Biochemist: A glutamate sits on one of the target's helices, near the loops that complete the site on this PH domain-containing protein from Rhodobacterales.

The target sequence is: MTWDGKKIVGLRDQTVGENAALYEFLLLPEEQVVREFKSVRDCLICTDRRVISIDVQGLRGKKKEFVSIAYASVTAFSVETAGTFDLDSELKIWLSGMGLVQFEFLKGADVMPLISLLSKATIGAK

The starting nanobody, numbered sequentially along its chain, is: QVQLVESGGGLVQAGDSLRLSCAASGRTYAIQYMAWFRQAPGKEREFVAAIQRLDGTTYYADSVRGRFTISKDNAKNTVNLRMNSLKSEDTAIYYCAASNDTNKYRVREEDFYKYWGQGTQVTVSS

How do they meet?

Structural biologist: That glutamate, target Glu24, forms a salt bridge with binder Arg27 in CDR1. CDR2 lies against target Gln32 and Val34, and CDR3 reaches target Val16 and Arg35. Every structure here is a prediction, and the binding outcomes are computed from those structures, not measured.

Biochemist: The first round changes binder Tyr29 to Gln, Ala30 to Val and Arg53 to Asn. What happens?

Structural biologist: The combination is predicted to be advantageous and becomes the current lead. Gln29 gives up tyrosine's helix contacts, but its amide hydrogen-bonds to the backbone of target Leu28 and Glu31. Val30 extends alanine's packing on target Val16 to Gly17 and Val33. Asn53 loses arginine's hydrogen bond to target Gln32. The CDR1 gains plausibly outweigh that, though no mutation is isolated.

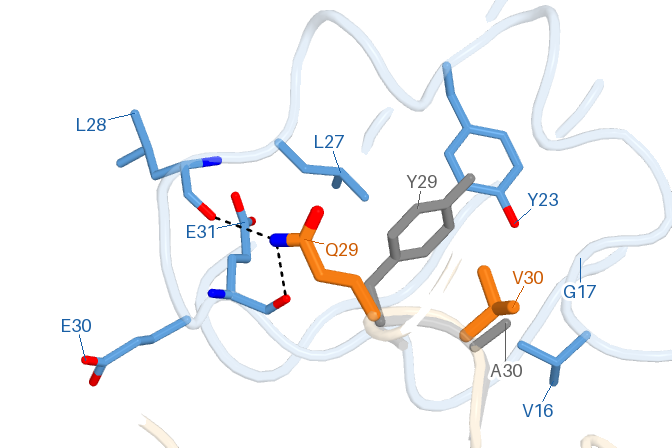
Tyr29 to Gln and Ala30 to Val near target Val16, Leu28 and Glu31, with old side chains gray, new ones orange and target residues blue. Here and below, any dashes link polar atoms that lie close in one sampled model; the discussion ignores those that don't recur across predictions.

Biochemist: What about Arg27 to Glu with Gln32 to Arg, in CDR1?

Structural biologist: Predicted binding is much weaker, with no reliable placement. Glu27 would put like charges together at target Glu24, and binder Gln32 had been packing on target Val16 and hydrogen-bonding to the Val33 backbone. Either change could be responsible.

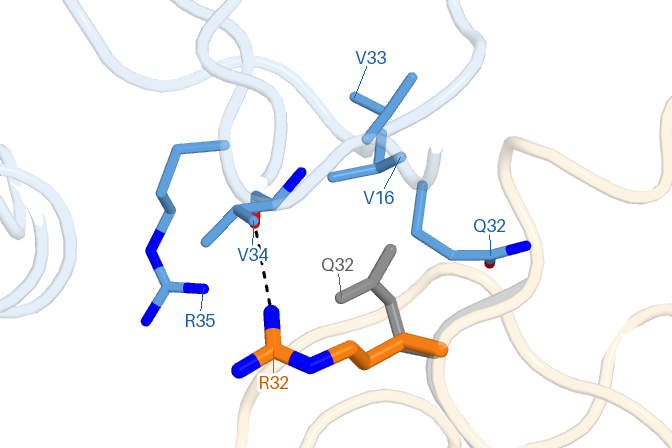
Binder Gln32 to Arg near target Val16 and Val33.

Biochemist: And Leu54 to Met in CDR2, with Thr102 to His in CDR3?

Structural biologist: This pair is predicted to bind more weakly. Met54 keeps target Val34 and adds Asp48, while His102 still rests on target Arg35, so the contacts leave the decline unexplained.

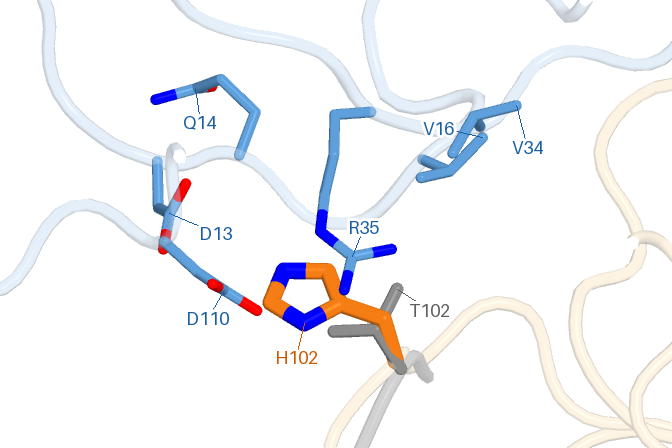
Thr102 to His beside target Arg35.

Biochemist: Next, binder Gln29 to Lys and Gln32 to Phe?

Structural biologist: They are predicted to be very damaging, leaving the docking uncertain. Both glutamines hydrogen-bond to target backbone. Phenylalanine's side chain cannot, and lysine lacks the amide's ability to both donate and accept.

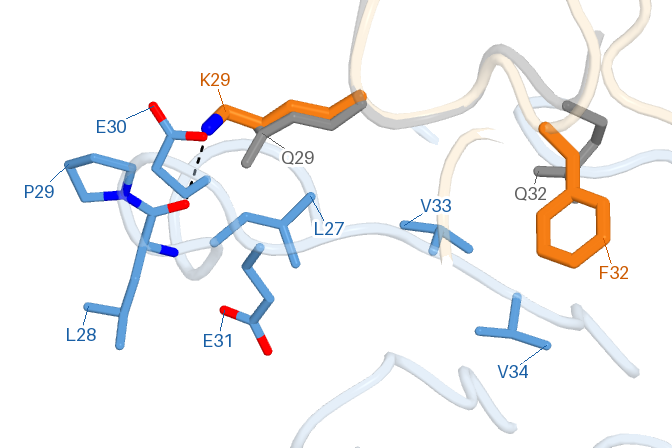
Binder Gln29 to Lys and Gln32 to Phe near target Leu28, Glu31 and Val33.

Biochemist: How does Arg27 to Gln fare alongside Thr102 to Pro?

Structural biologist: The variant is predicted to bind far more weakly. Neutral Gln27 only grazes target Ala20 and Glu24, where arginine packed and paired charges. Pro102 retains target Arg35, and binder Leu54 adds target Gln32. The missing salt bridge is a likely cause, though proline may also strain CDR3.

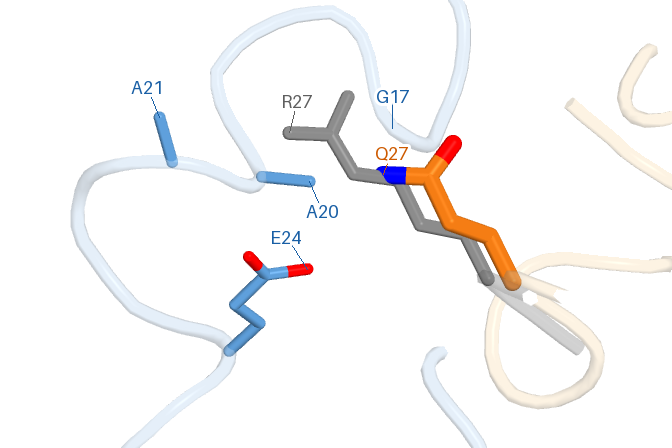
Arg27 to Gln near target Ala20 and Glu24.

Biochemist: Suppose Gln29 returns to Tyr and Val30 to Ala, with Asn53 to Met?

Structural biologist: That is predicted to be damaging. Tyr29 regains the helix but forfeits the hydrogen bonds to target Leu28 and Glu31, Ala30 touches only target Val16, and Met53 finds no lasting partner. This supports the glutamine and valine pairing without separating the two.

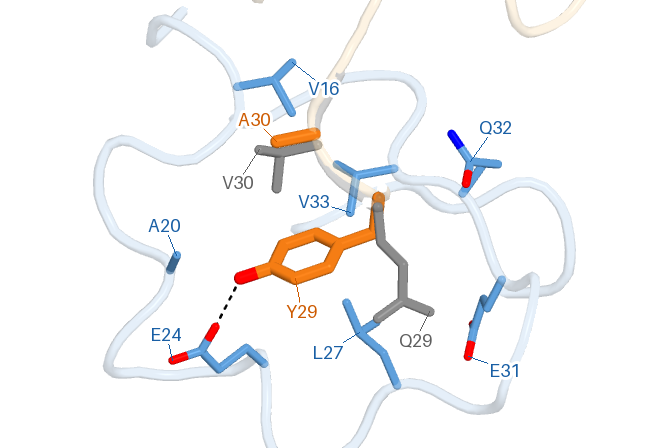
Gln29 to Tyr and Val30 to Ala near target Val16, Glu24 and Leu27.

Biochemist: What follows from Leu54 to Gly and Asn100 to Ala?

Structural biologist: Much weaker predicted binding, and no dependable pose. Glycine has no side chain to cover target Val34, and alanine lacks the amide with which Asn100 can bond to the target's Val16 backbone.

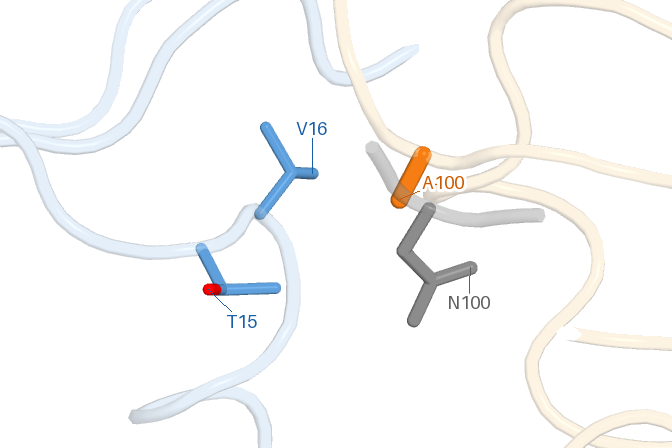
Asn100 to Ala near target Thr15 and Val16.

Biochemist: Then Arg27 to Asn, Leu54 to Lys and Thr102 to Asp?

Structural biologist: Together they are predicted to be severely damaging, and the nanobody has no settled position. Asn27 cannot form the salt bridge, and Lys54 would bring charge to the target's hydrophobic Val34. Asp102 might seem suited to target Arg35, but nothing here demonstrates that pairing.

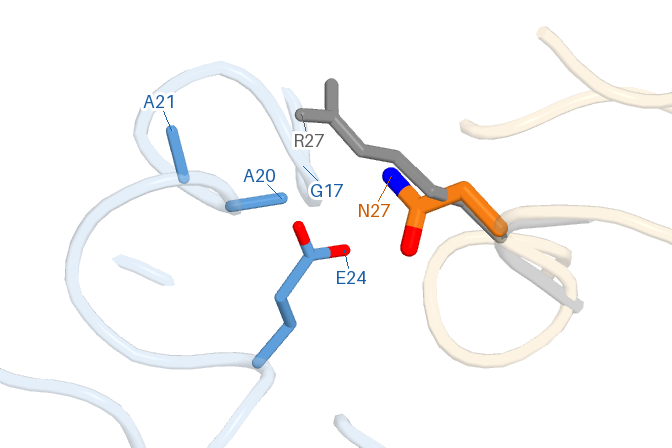
Arg27 to Asn, overlaid on the earlier pose, near target Ala20 and Glu24.

Biochemist: Binder Gln32 to Phe again, now with Asn100 to His?

Structural biologist: Binding is predicted to be far weaker, without a trustworthy pose. Both original amides sit by target Val16, and rigid rings may fit poorly there or miss their backbone partners.

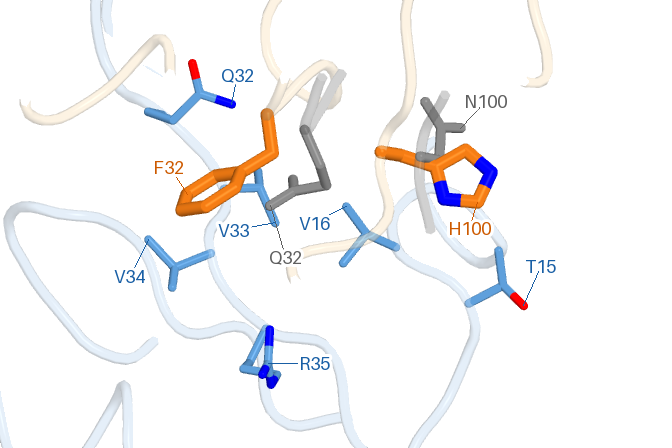
Binder Gln32 to Phe and Asn100 to His near target Val16 and Val33.

Biochemist: What of Arg27 to Leu, Gln29 to Ser and Thr102 to Tyr?

Structural biologist: The set is predicted to be highly damaging. Leu27 packs on the helix without a salt bridge. Ser29 keeps its main-chain bonds but loses target Leu27, Leu28 and Glu31, and binder Val30 and Gln32 each shed a contact. Tyr102 adds target Asp13 and Asp110, and binder Ala75 bonds to target Glu30, apparently too little to compensate.

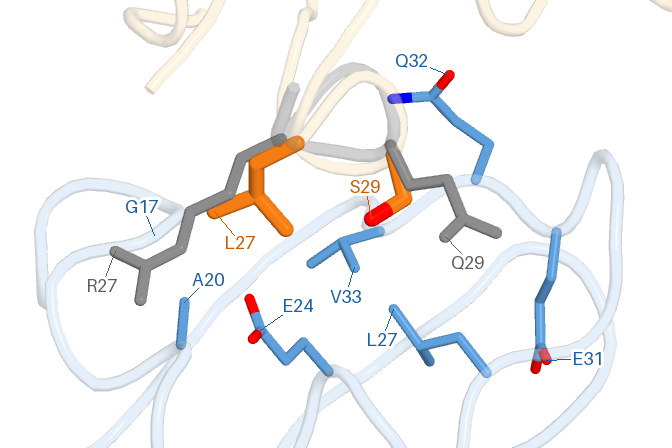
Gln29 to Ser and Arg27 to Leu near target Glu24, Leu27 and Glu31.

Biochemist: And Val30 to Asp with Asn53 to Pro?

Structural biologist: The model predicts much weaker binding and cannot place the nanobody with confidence. Aspartate would bury a charge against target Val16 and Val33, a probable penalty. Asn53 has little contact to lose, but proline could distort CDR2.

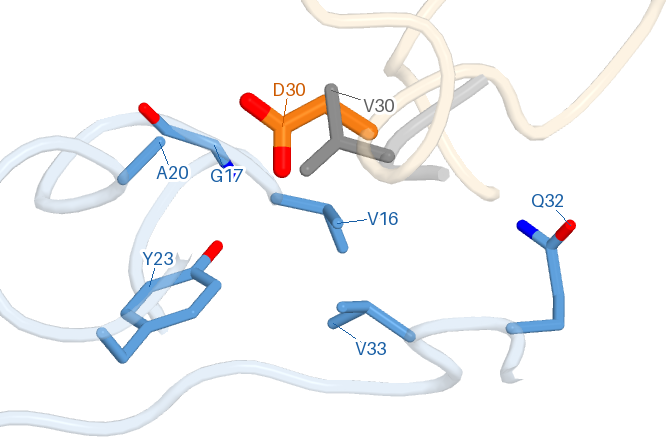
Val30 to Asp, overlaid on the earlier pose, near target Val16, Gly17 and Val33.

Biochemist: How about Asn53 to Met with Leu54 to Phe?

Structural biologist: This design is predicted to bind more tightly and becomes the current lead. Met53, like asparagine, only brushes target Gln32, whereas Phe54 covers both that residue and Val34. The broader ring may explain the gain, although both mutations carry forward together.

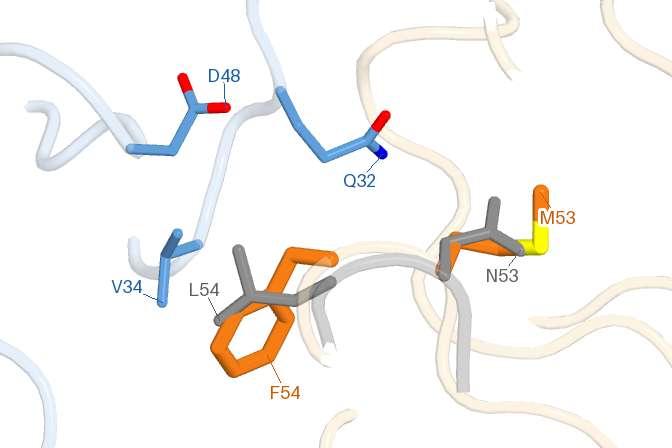
Leu54 to Phe and Asn53 to Met near target Gln32, Val34 and Asp48.

Biochemist: Next come Thr28 to Val, Ile31 to Ala and Thr102 to Asp.

Structural biologist: They are predicted to be strongly damaging, with no credible docking. Thr28 hardly meets the target and Ile31 bonds to target Gln32 through its main chain, so their side chains may instead shape CDR1. Asp102 also replaces the threonine resting on target Arg35, leaving the cause unclear.

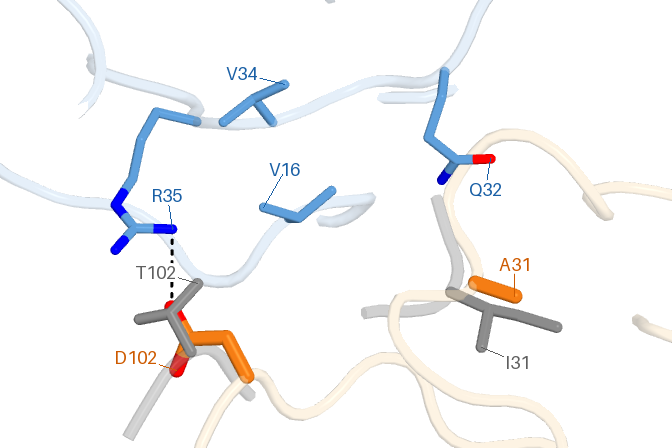
Thr102 to Asp and Ile31 to Ala near target Gln32 and Arg35.

Biochemist: What does Thr28 to Ser do with Gln29 to Ile?

Structural biologist: Predicted binding falls sharply, and the pose is unresolved. Serine is a modest change at a marginal contact, so I suspect isoleucine, whose side chain cannot hydrogen-bond to target Leu28 and Glu31.

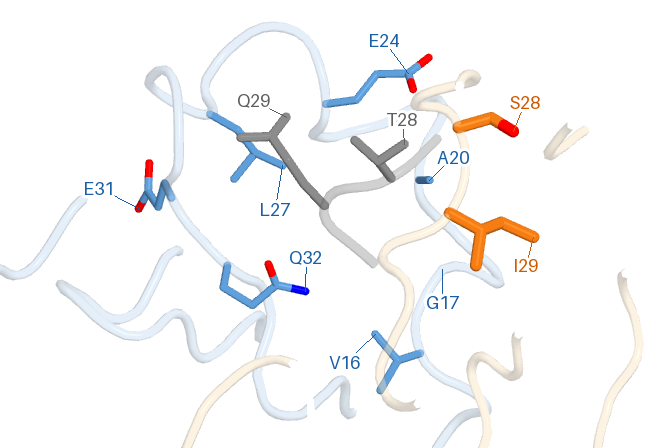
Gln29 to Ile and Thr28 to Ser, overlaid on the earlier pose, near target Leu27, Glu31 and Gln32.

Biochemist: And binder Arg27 to Thr with Gln32 to Val?

Structural biologist: This variant is also predicted to bind far more weakly, with no clear placement. The short, branched side chains can supply neither the salt bridge to target Glu24 nor the hydrogen bond to target Val33.

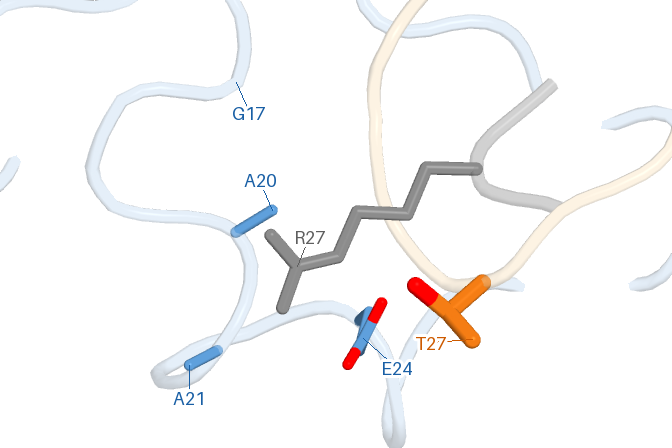
Arg27 to Thr, overlaid on the earlier pose, near target Ala20 and Glu24.

Biochemist: What happens with Phe54 to Tyr and Asp55 to Pro?

Structural biologist: The pair is predicted to be advantageous, giving a new current lead. Tyr54 keeps target Val34 and trades Gln32 for Asp48 and Leu117, while binder framework residue Asn74 picks up target Glu30. A ring with a polar tip plausibly suits this mixed surface. Position 55 makes no persistent contact either way, though proline might stiffen the loop.

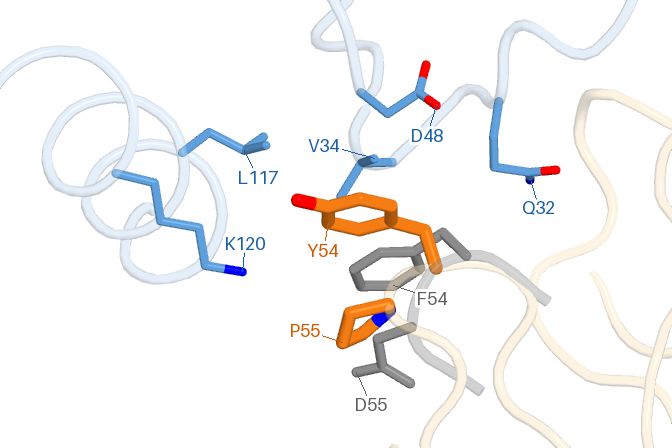
Phe54 to Tyr and Asp55 to Pro near target Val34, Asp48 and Leu117.

Biochemist: Now Tyr54 to Ile, Asn100 to Tyr and Thr102 to Tyr?

Structural biologist: Much weaker binding is predicted. Ile54 gains target Gln32 but loses Leu117, perhaps for lack of reach. Position 100 makes only glancing contact before and after, and Tyr102's new hydrogen bond to target Asp13 does not rescue the combination.

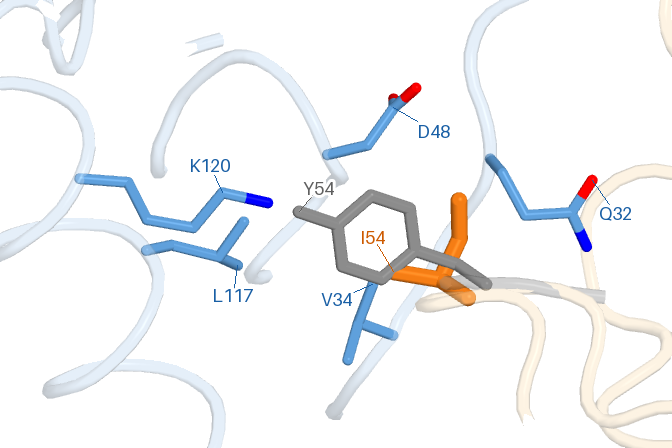
Tyr54 to Ile near target Val34, Asp48 and Leu117.

Biochemist: And Met53 to Lys, Tyr54 to Pro and Thr102 to Ser?

Structural biologist: These are predicted to be very damaging. Lys53 still lies on target Gln32, but compact Pro54 loses target Asp48 and Leu117. Binder Val30 lets go of target Val33, and binder Asn74 of target Glu30. That lost packing seems to outweigh new hydrogen bonds from Ser102 and Asn100 to target Arg35 and Val16, respectively.

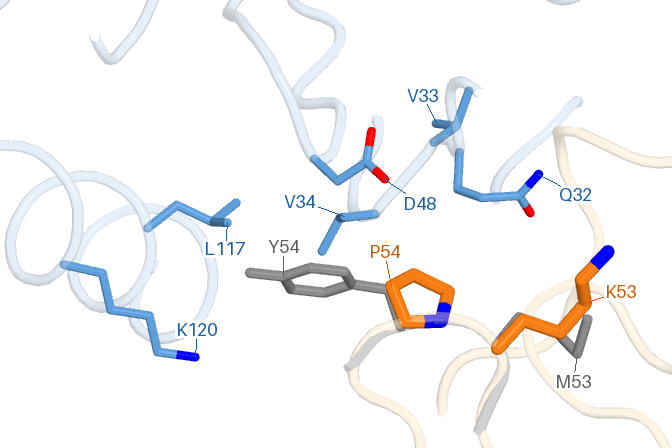
Tyr54 to Pro and Met53 to Lys near target Gln32, Val34 and Leu117.

Biochemist: Which design is best overall?

Structural biologist: The one carrying Gln29, Val30, Met53, Tyr54 and Pro55. It has a confidently modelled interface and is predicted to bind far more tightly than the start.

Its sequence is: QVQLVESGGGLVQAGDSLRLSCAASGRTQVIQYMAWFRQAPGKEREFVAAIQMYPGTTYYADSVRGRFTISKDNAKNTVNLRMNSLKSEDTAIYYCAASNDTNKYRVREEDFYKYWGQGTQVTVSS

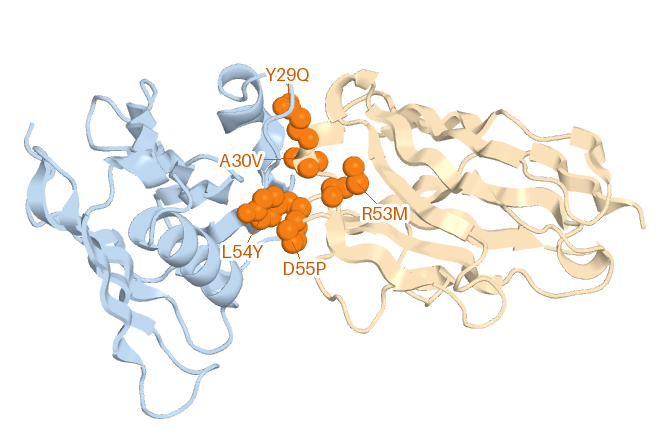
The whole final complex, with the target pale blue, the binder pale orange and side chains that differ from the start as orange spheres.

Biochemist: So what does this target want from a binder?

Structural biologist: The predictions favor a CDR1 with positively charged Arg27 against target Glu24, amides at binder 29 and 32 to hydrogen-bond with target backbone, and a small hydrophobe, Val30, against target Val16 and Val33. In CDR2 they favor methionine at 53 beside an aromatic at 54, preferably tyrosine spanning target Val34, Asp48 and Leu117, followed by proline. In CDR3, they favor keeping Asn100 and leaving Thr102 on target Arg35.

They argue against removing the salt bridge, replacing those amides, putting charge at binder 30 or shrinking 54, and extra contacts alone do not guarantee a gain. Since the mutations always come in groups, each single-position preference remains an inference.